Binder design review: an antibody Fv against a DUF2577 protein

The target is a DUF2577 domain-containing protein from Bacillales: MKPNLNQGAGALLQVIREEVQRQLTGGRRKREPRQHVLGTIDAAYANDGSRPSVVIDGDPSPIGPFPYLSHYEPSAGDRVLLAKSGNKYVVTGKIV

The starting Fv has a heavy chain (HC) and a light chain (LC), each numbered sequentially: VH: EVQLVESGGGLVQPGGSLRLSCAASGFTFSDYFMSWVRQAPGKGPEWVANINKKGDVIHYVDSVKGRFTISRDNAKNSLYLQMNSLRAEDTAVYYCARVGAGELAFEYWGQGTLVTVSS VL: DIQMTQSPSSLSASVGDRVTVTCRASEFIFDVLNWYQQKPGKAPKVLIYAADDLQSGVPSRFSGSGSGTDFTLTISSLQPEDFATYYCQQGKSFPLTFGQGTKLEIK

Predicted structure:
């Protein structure tokens, strides 16, 4: 995720980036980012086609929002796999 | 080729009703979220209503809540907008639009149907 | 509700010019910003998704950039068919909202 920082939002964006990095690396600063992670679509997601937030396994806080593959329709509570594509994570679909 | 063809516009008095239809072809209609977007003369577009694939998750712009109803019939590849209690400020060209997943862009638009609400 | 403000409201330019249109969101919308072109008497047509993803069939002279609250549409070398009104639209949350538009006229 590469948000374009502006001056009024810079501190908030940095906090968000650090939390996303921590969750995606399992809290270890020297580990490479995981290529695949598991999570759960936020229970508060409205099922409205917008980009969902995801609760990554091991942390109760939802993060995101994340893009998703076009044939998947996110629903609150779905168990999902996120895959790293370039510098972004993409929700690939529901796992069962 | 994706095609969206709106119909049902016309001239109506304030307080009246109209039902707009949109016939879709060239894609699998039931795989897409759909919206109505309107554009008053000389103004920019205004999103009006959105409906998910199944028709059970719906959003409206506040100015039309309680007066307009969006619906779809996936067997007929059709989107609808029932407009009741029409007001002069509802005068616009109404477009049917296919909505892209995630970023909620209006990927394809019909030609529009004009609704004029006037005494 | 998220308000979208475009700048400038209008501009005049010549064929071959580099043109820049800006769009500002009243709240943080990440990169969930779409751009449209509209010619008189026609429906809008999507140009760019998610700040910088060009729609298939749109000429490469169009590009988008930005994230957060500030976004830019650039036309690198203006062509005669590019004279139109341009709109930005946020897709982060409902209600979905458009900017007021930027009219690009021939000088």

All structures and outcomes here are computed predictions, not experimental measurements.

The first design carries HC A101→P in CDR-H3, where alanine rests against target Y68. The mutation is annotated as affinity-enhancing in the prediction. Proline keeps that contact and also reaches target S70, and its ring probably steadies the loop while adding surface. This design becomes the template, the best so far and the base for further mutations.

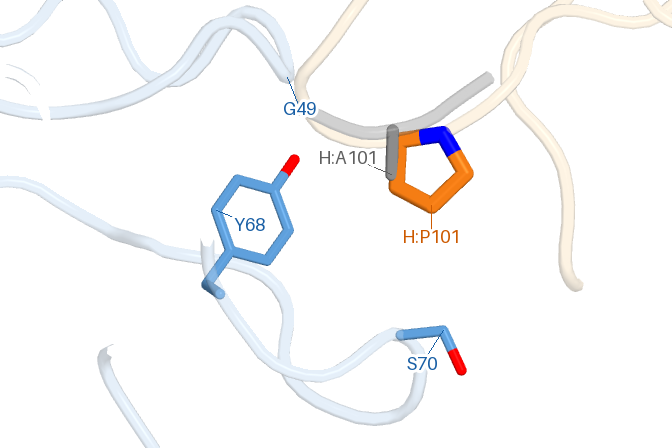
HC A101→P beside target G49, Y68 and S70, with the old side chain gray, the new one orange and the target residues blue. Throughout, dashed lines are the polar contacts of just the one model drawn; a bond that most other predictions lack is treated as absent in the text.

LC D31→F replaces a CDR-L1 aspartate that forms salt bridges with target R51 and K88. The computed call is that binding is sharply down. No reliable pose emerges, so the new contacts are unknown, but a bulky nonpolar ring is plausibly a poor partner for two basic residues. The template keeps aspartate.

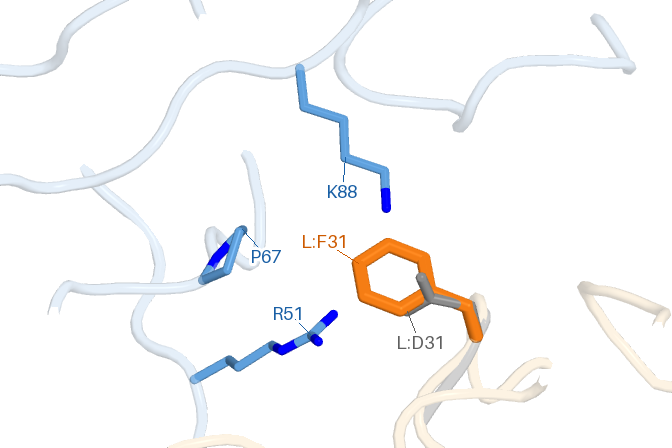
LC D31→F laid onto the template's pose, with target R51, P67 and K88.

LC K92→A shortens a CDR-L3 lysine that only grazes target S50. Our model suggests that this leaves recognition of the target about the same. Alanine makes no lasting contact, so the side chain seems to contribute little. The mutation is not carried forward.

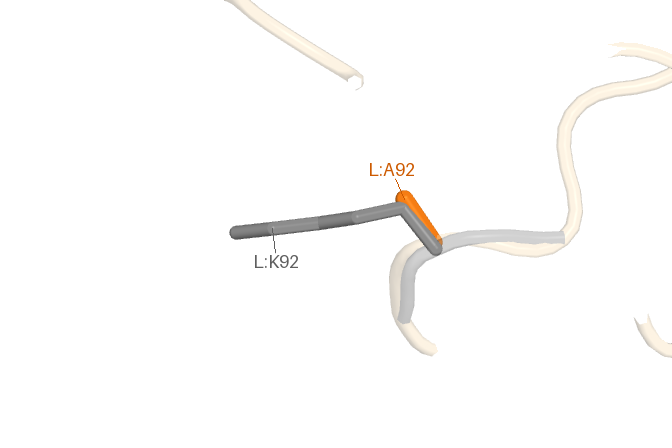
LC K92→A, with no target residue near enough to draw.

HC L104→I alters a CDR-H3 leucine lying against target G49 and S50. Predicted affinity is logged as much worse. Isoleucine touches the same residues, but the pose shifts and CDR-H2 lets go in several places: HC K53 loses its salt bridge to target E73, while HC V57 loses its packing and HC H59 its hydrogen bond with target D48. Branching next to the backbone may fit poorly against this target loop. Leucine stays.

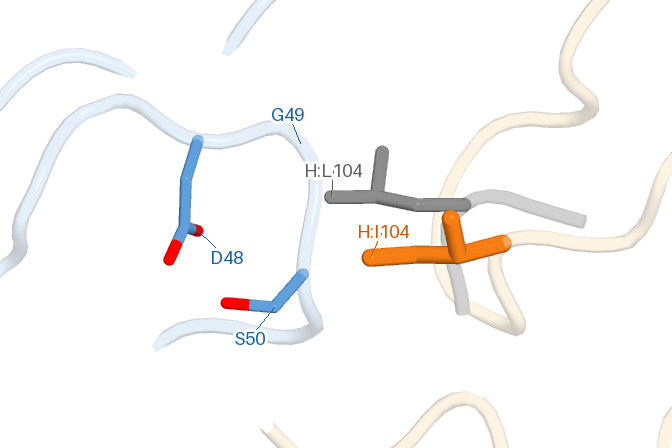
HC L104→I with target D48, G49 and S50.

LC A50→D puts an acid in CDR-L2, where alanine just brushes target R51. With this mutation, the modelled binder appears to hold the target less tightly. The aspartate forms a salt bridge with target R51, but the pose moves, and the rearrangement may cost more than the pairing returns. The template is unchanged.

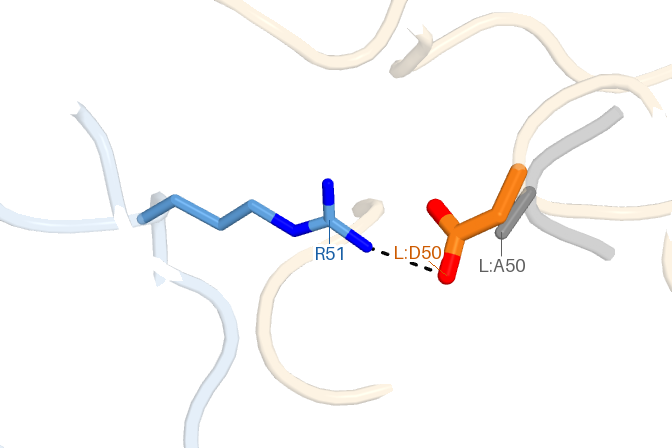
LC A50→D with target R51.

HC L104→W enlarges the leucine that covers target G49 and S50. Once tryptophan is introduced, the Fv is predicted to become a far weaker binder. The complex cannot be placed with confidence. The likeliest explanation is that the indole is too large for a site so near the target backbone, and leucine is retained.

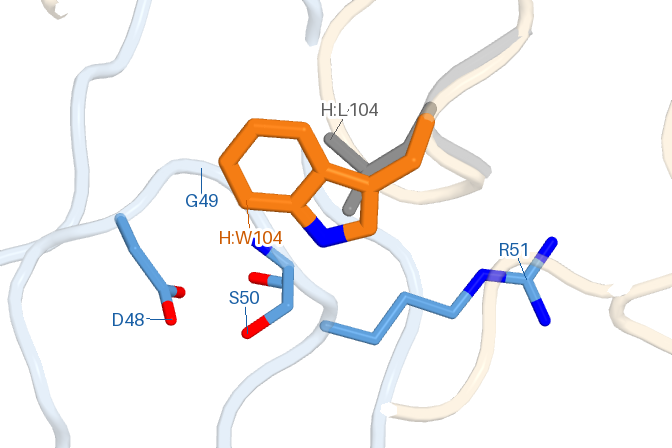
HC L104→W laid onto the template's pose, with target D48, G49, S50 and R51.

HC K53→R exchanges a CDR-H2 lysine that lies against target E73 and forms a salt bridge with it. The predicted annotation is affinity-reducing. Arginine preserves both interactions, yet HC H59 loses its hydrogen bond to target D48. The broader charged group may disturb how the rest of the loop sits. The template keeps lysine.

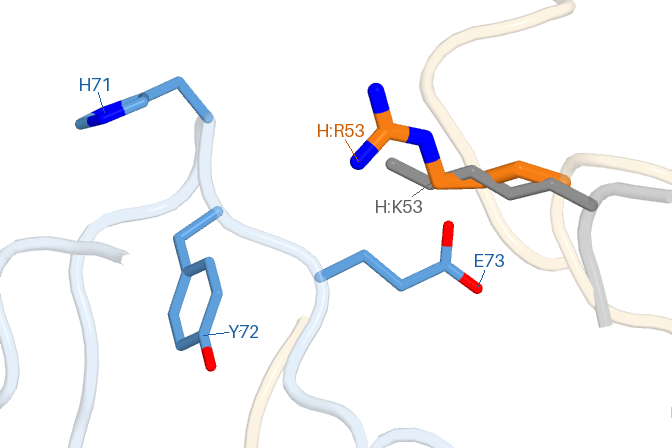
HC K53→R with target H71, Y72 and E73.

HC F33→Y adds a hydroxyl to the CDR-H1 ring that contacts target D48, G49 and E73. Here the model's call is that binding is down. Tyrosine keeps the packing and hydrogen-bonds to target E73, while the salt bridge from HC K53 to that residue disappears. The hydroxyl may upset the polar arrangement around the glutamate, and the mutation is dropped.

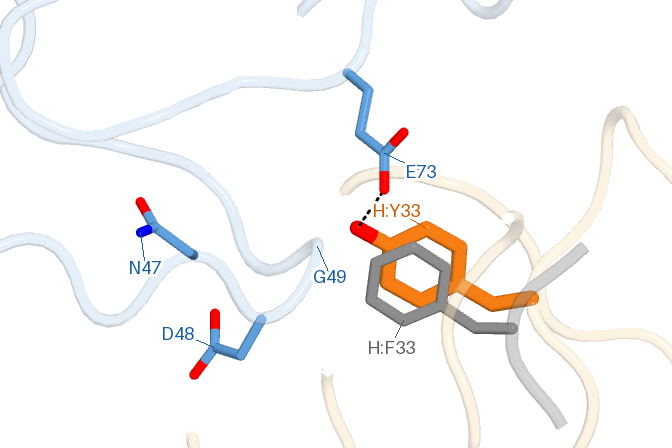
HC F33→Y with target N47, D48, G49 and E73.

HC V57→S changes a CDR-H2 valine that sits against target N47 and D48. Our model suggests that this hinders recognition. Serine trades the packing for a hydrogen bond to the backbone of target N47, and LC D31 loses its salt bridge to target K88. The new bond apparently does not make up for the nonpolar contact. Valine stays.

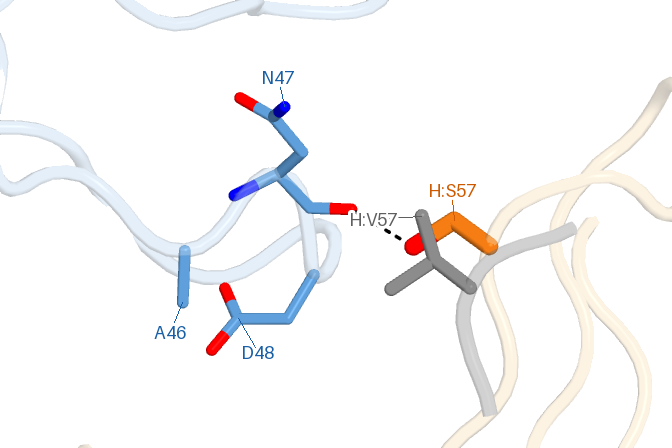
HC V57→S with target A46, N47 and D48.

LC F94→V shrinks a CDR-L3 residue that leans on target D48. Computed affinity is logged as improved. Valine still touches that aspartate and now hydrogen-bonds to it through its own backbone. The pose shifts, giving hydrogen bonds from HC N52 to target E73 and from HC H59 to the backbone of target A46. In exchange, HC K53 gives up its salt bridge to target E73, and target D48 loses the HC V57 packing and the HC H59 hydrogen bond, so those contacts look replaceable. The smaller side chain probably lets the target loop settle into a better position. This design becomes the template.

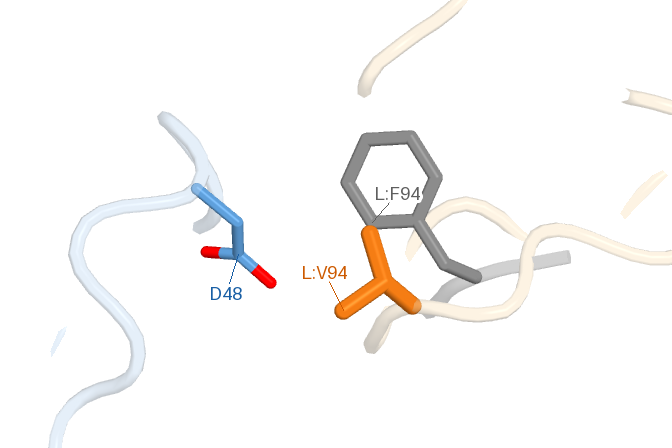
LC F94→V with target D48.

HC N52→L removes the CDR-H2 amide that now touches and hydrogen-bonds to target E73. With leucine, the binder is expected to hold the target less tightly. Leucine contacts target D48 and E73 but cannot make the side-chain bond. Although HC K53 gains a backbone hydrogen bond to target E73, the acidic HC D56 ends up near that glutamate, and HC F33 comes off target D48. The lost polar partner and charge repulsion are both plausible costs. Asparagine is kept.

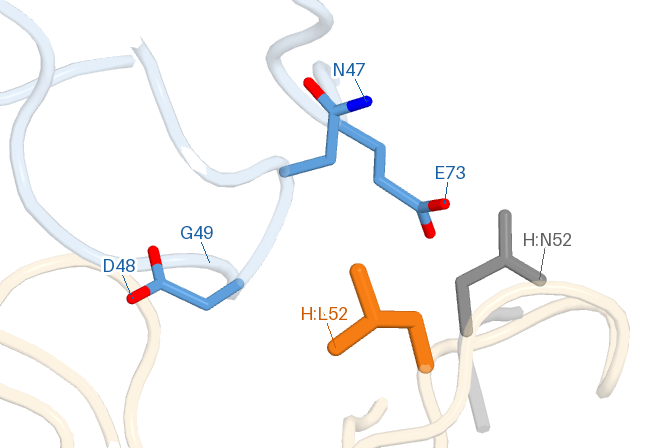
HC N52→L with target N47, D48, G49 and E73.

HC L104→N puts a polar group where leucine meets target G49 and S50. Once it is introduced, the modelled Fv is neither a clearly tighter nor a clearly weaker binder. Asparagine hydrogen-bonds to the backbone of target D48, while HC G102 loses its backbone bond with target R51. Unlike isoleucine and tryptophan, asparagine has roughly leucine's outline, which suggests that shape matters more here than hydrophobicity, though those two were tried on an earlier template. Leucine remains.

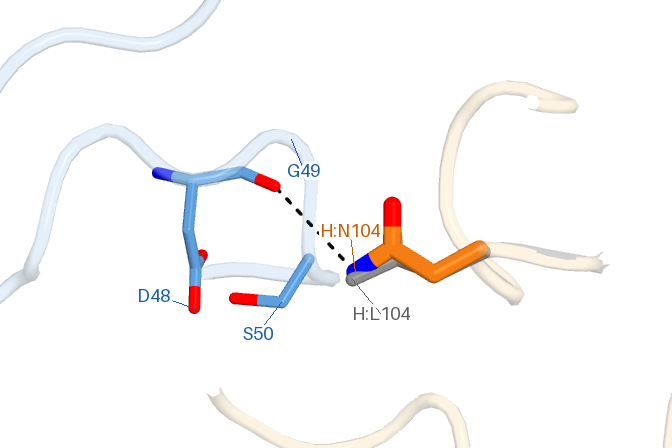
HC L104→N with target D48, G49 and S50.

HC N52→H places a ring where asparagine touches and hydrogen-bonds to target E73. The computed annotation is strongly affinity-reducing. Histidine keeps both interactions and HC K53 regains its salt bridge, but the pose shifts and HC F33 loses contact with target E73. The ring may crowd its neighbors, although the contacts alone do not explain so large a drop. The template is unchanged.

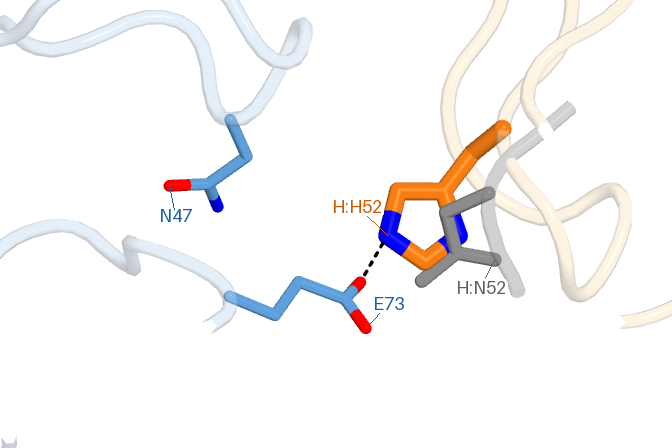
HC N52→H with target N47 and E73.

LC S93→G removes a CDR-L3 side chain in only marginal contact with target D48. The predicted call is that binding is up. Glycine itself merely skims target D48 and S50, but HC L104 now packs against target D48 as well. Extra room or backbone freedom may let the two CDR3 loops close around the target loop. This design becomes the template.

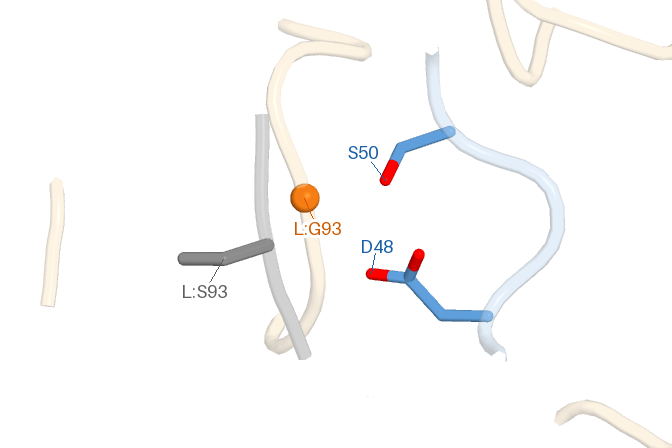
LC S93→G with target D48 and S50.

HC E103→D shortens a CDR-H3 glutamate that forms a salt bridge with target R51. Our model suggests that recognition is essentially unaffected. Aspartate scarcely reaches the arginine, which implies that this bridge adds little net benefit. The template keeps glutamate.

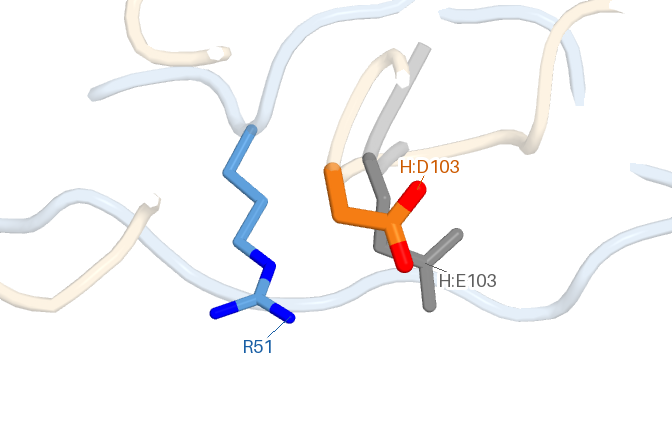
HC E103→D with target R51.

LC D31→Y replaces the aspartate that, in this template, forms salt bridges with target K2 and R51 and touches target Q7. Modelled affinity is logged as worsened. Tyrosine lies against target P3 and R51 and hydrogen-bonds to the arginine, but both salt bridges are gone. Taken with the phenylalanine result, this suggests that a small acid suits these basic surroundings better than an aromatic ring. Aspartate stays.

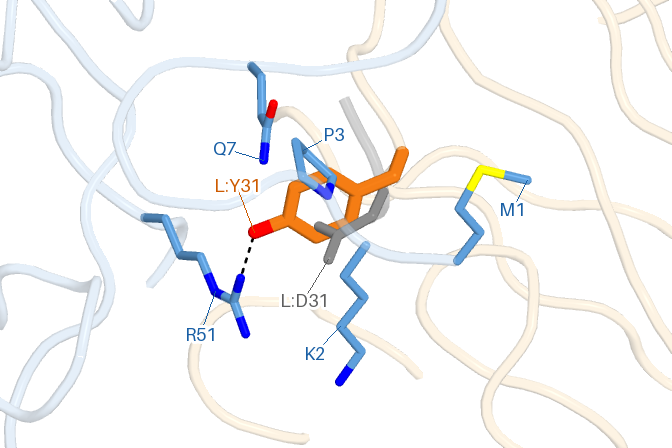
LC D31→Y with target K2, P3, Q7 and R51.

HC F33→Y is tried again on the current template, where phenylalanine still contacts target D48, G49 and E73. With tyrosine, the binder appears in the prediction to bind less tightly. The hydroxyl again bonds to target E73, and this time HC D56 comes close to that like-charged residue. In both settings the added bond seems to be outweighed by changes around the glutamate, and phenylalanine is retained.

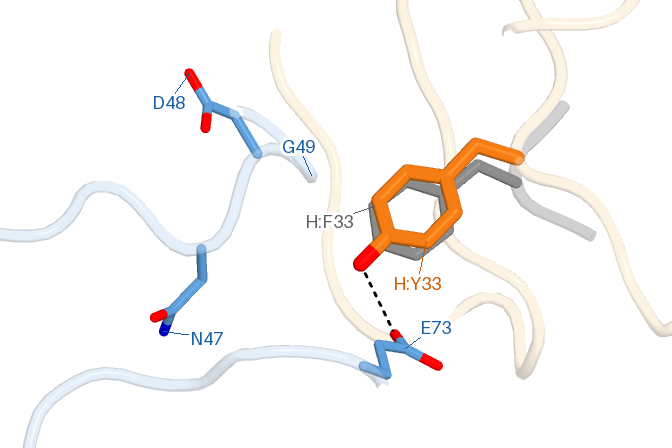
HC F33→Y on the current template, with target N47, D48, G49 and E73.

The best design combines HC A101→P + LC F94→V + LC S93→G, has a confidently modelled interface, and is predicted to bind far better than the starting Fv: VH: EVQLVESGGGLVQPGGSLRLSCAASGFTFSDYFMSWVRQAPGKGPEWVANINKKGDVIHYVDSVKGRFTISRDNAKNSLYLQMNSLRAEDTAVYYCARVGPGELAFEYWGQGTLVTVSS VL: DIQMTQSPSSLSASVGDRVTVTCRASEFIFDVLNWYQQKPGKAPKVLIYAADDLQSGVPSRFSGSGSGTDFTLTISSLQPEDFATYYCQQGKGVPLTFGQGTKLEIK

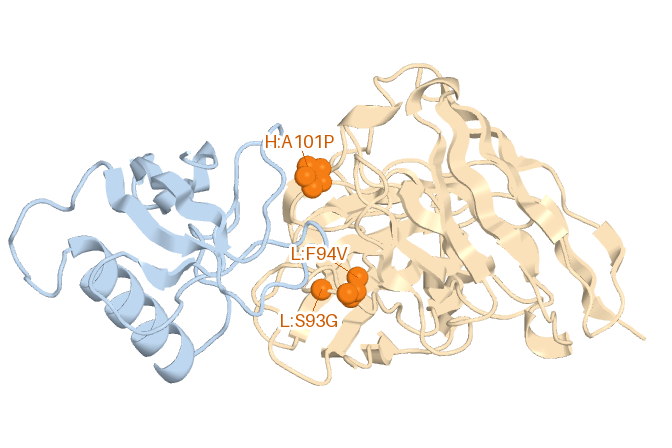
The whole final complex, with the target pale blue, the binder pale orange and the side chains that differ from the start as orange spheres.

The predictions favor a binder that fits closely around the target loop from A46 to R51 while also engaging target Y68 and E73. In CDR-H3, HC G102 supplies backbone hydrogen bonds to target G49, R51 and Y68, though it is never mutated here. Proline is favored beside it at HC 101, and a leucine-shaped side chain at HC 104. Near target D48, the preference is for small CDR-L3 residues, glycine at LC 93 and valine at LC 94. Around target E73 it is for phenylalanine at HC 33, a compact amide at HC 52 and lysine at HC 53. Nonpolar packing suits HC 57 against target N47, and an acid suits LC 31 facing target K2 and R51. LC 92 tolerates alanine, and HC 103 tolerates aspartate.

The predictions disfavor aromatic rings at LC 31, bulk or branching next to the backbone at HC 104, and larger side chains around target E73. They also caution against judging a mutation by one added polar contact: LC A50→D, HC V57→S and HC F33→Y each gain one, and each lowers predicted affinity.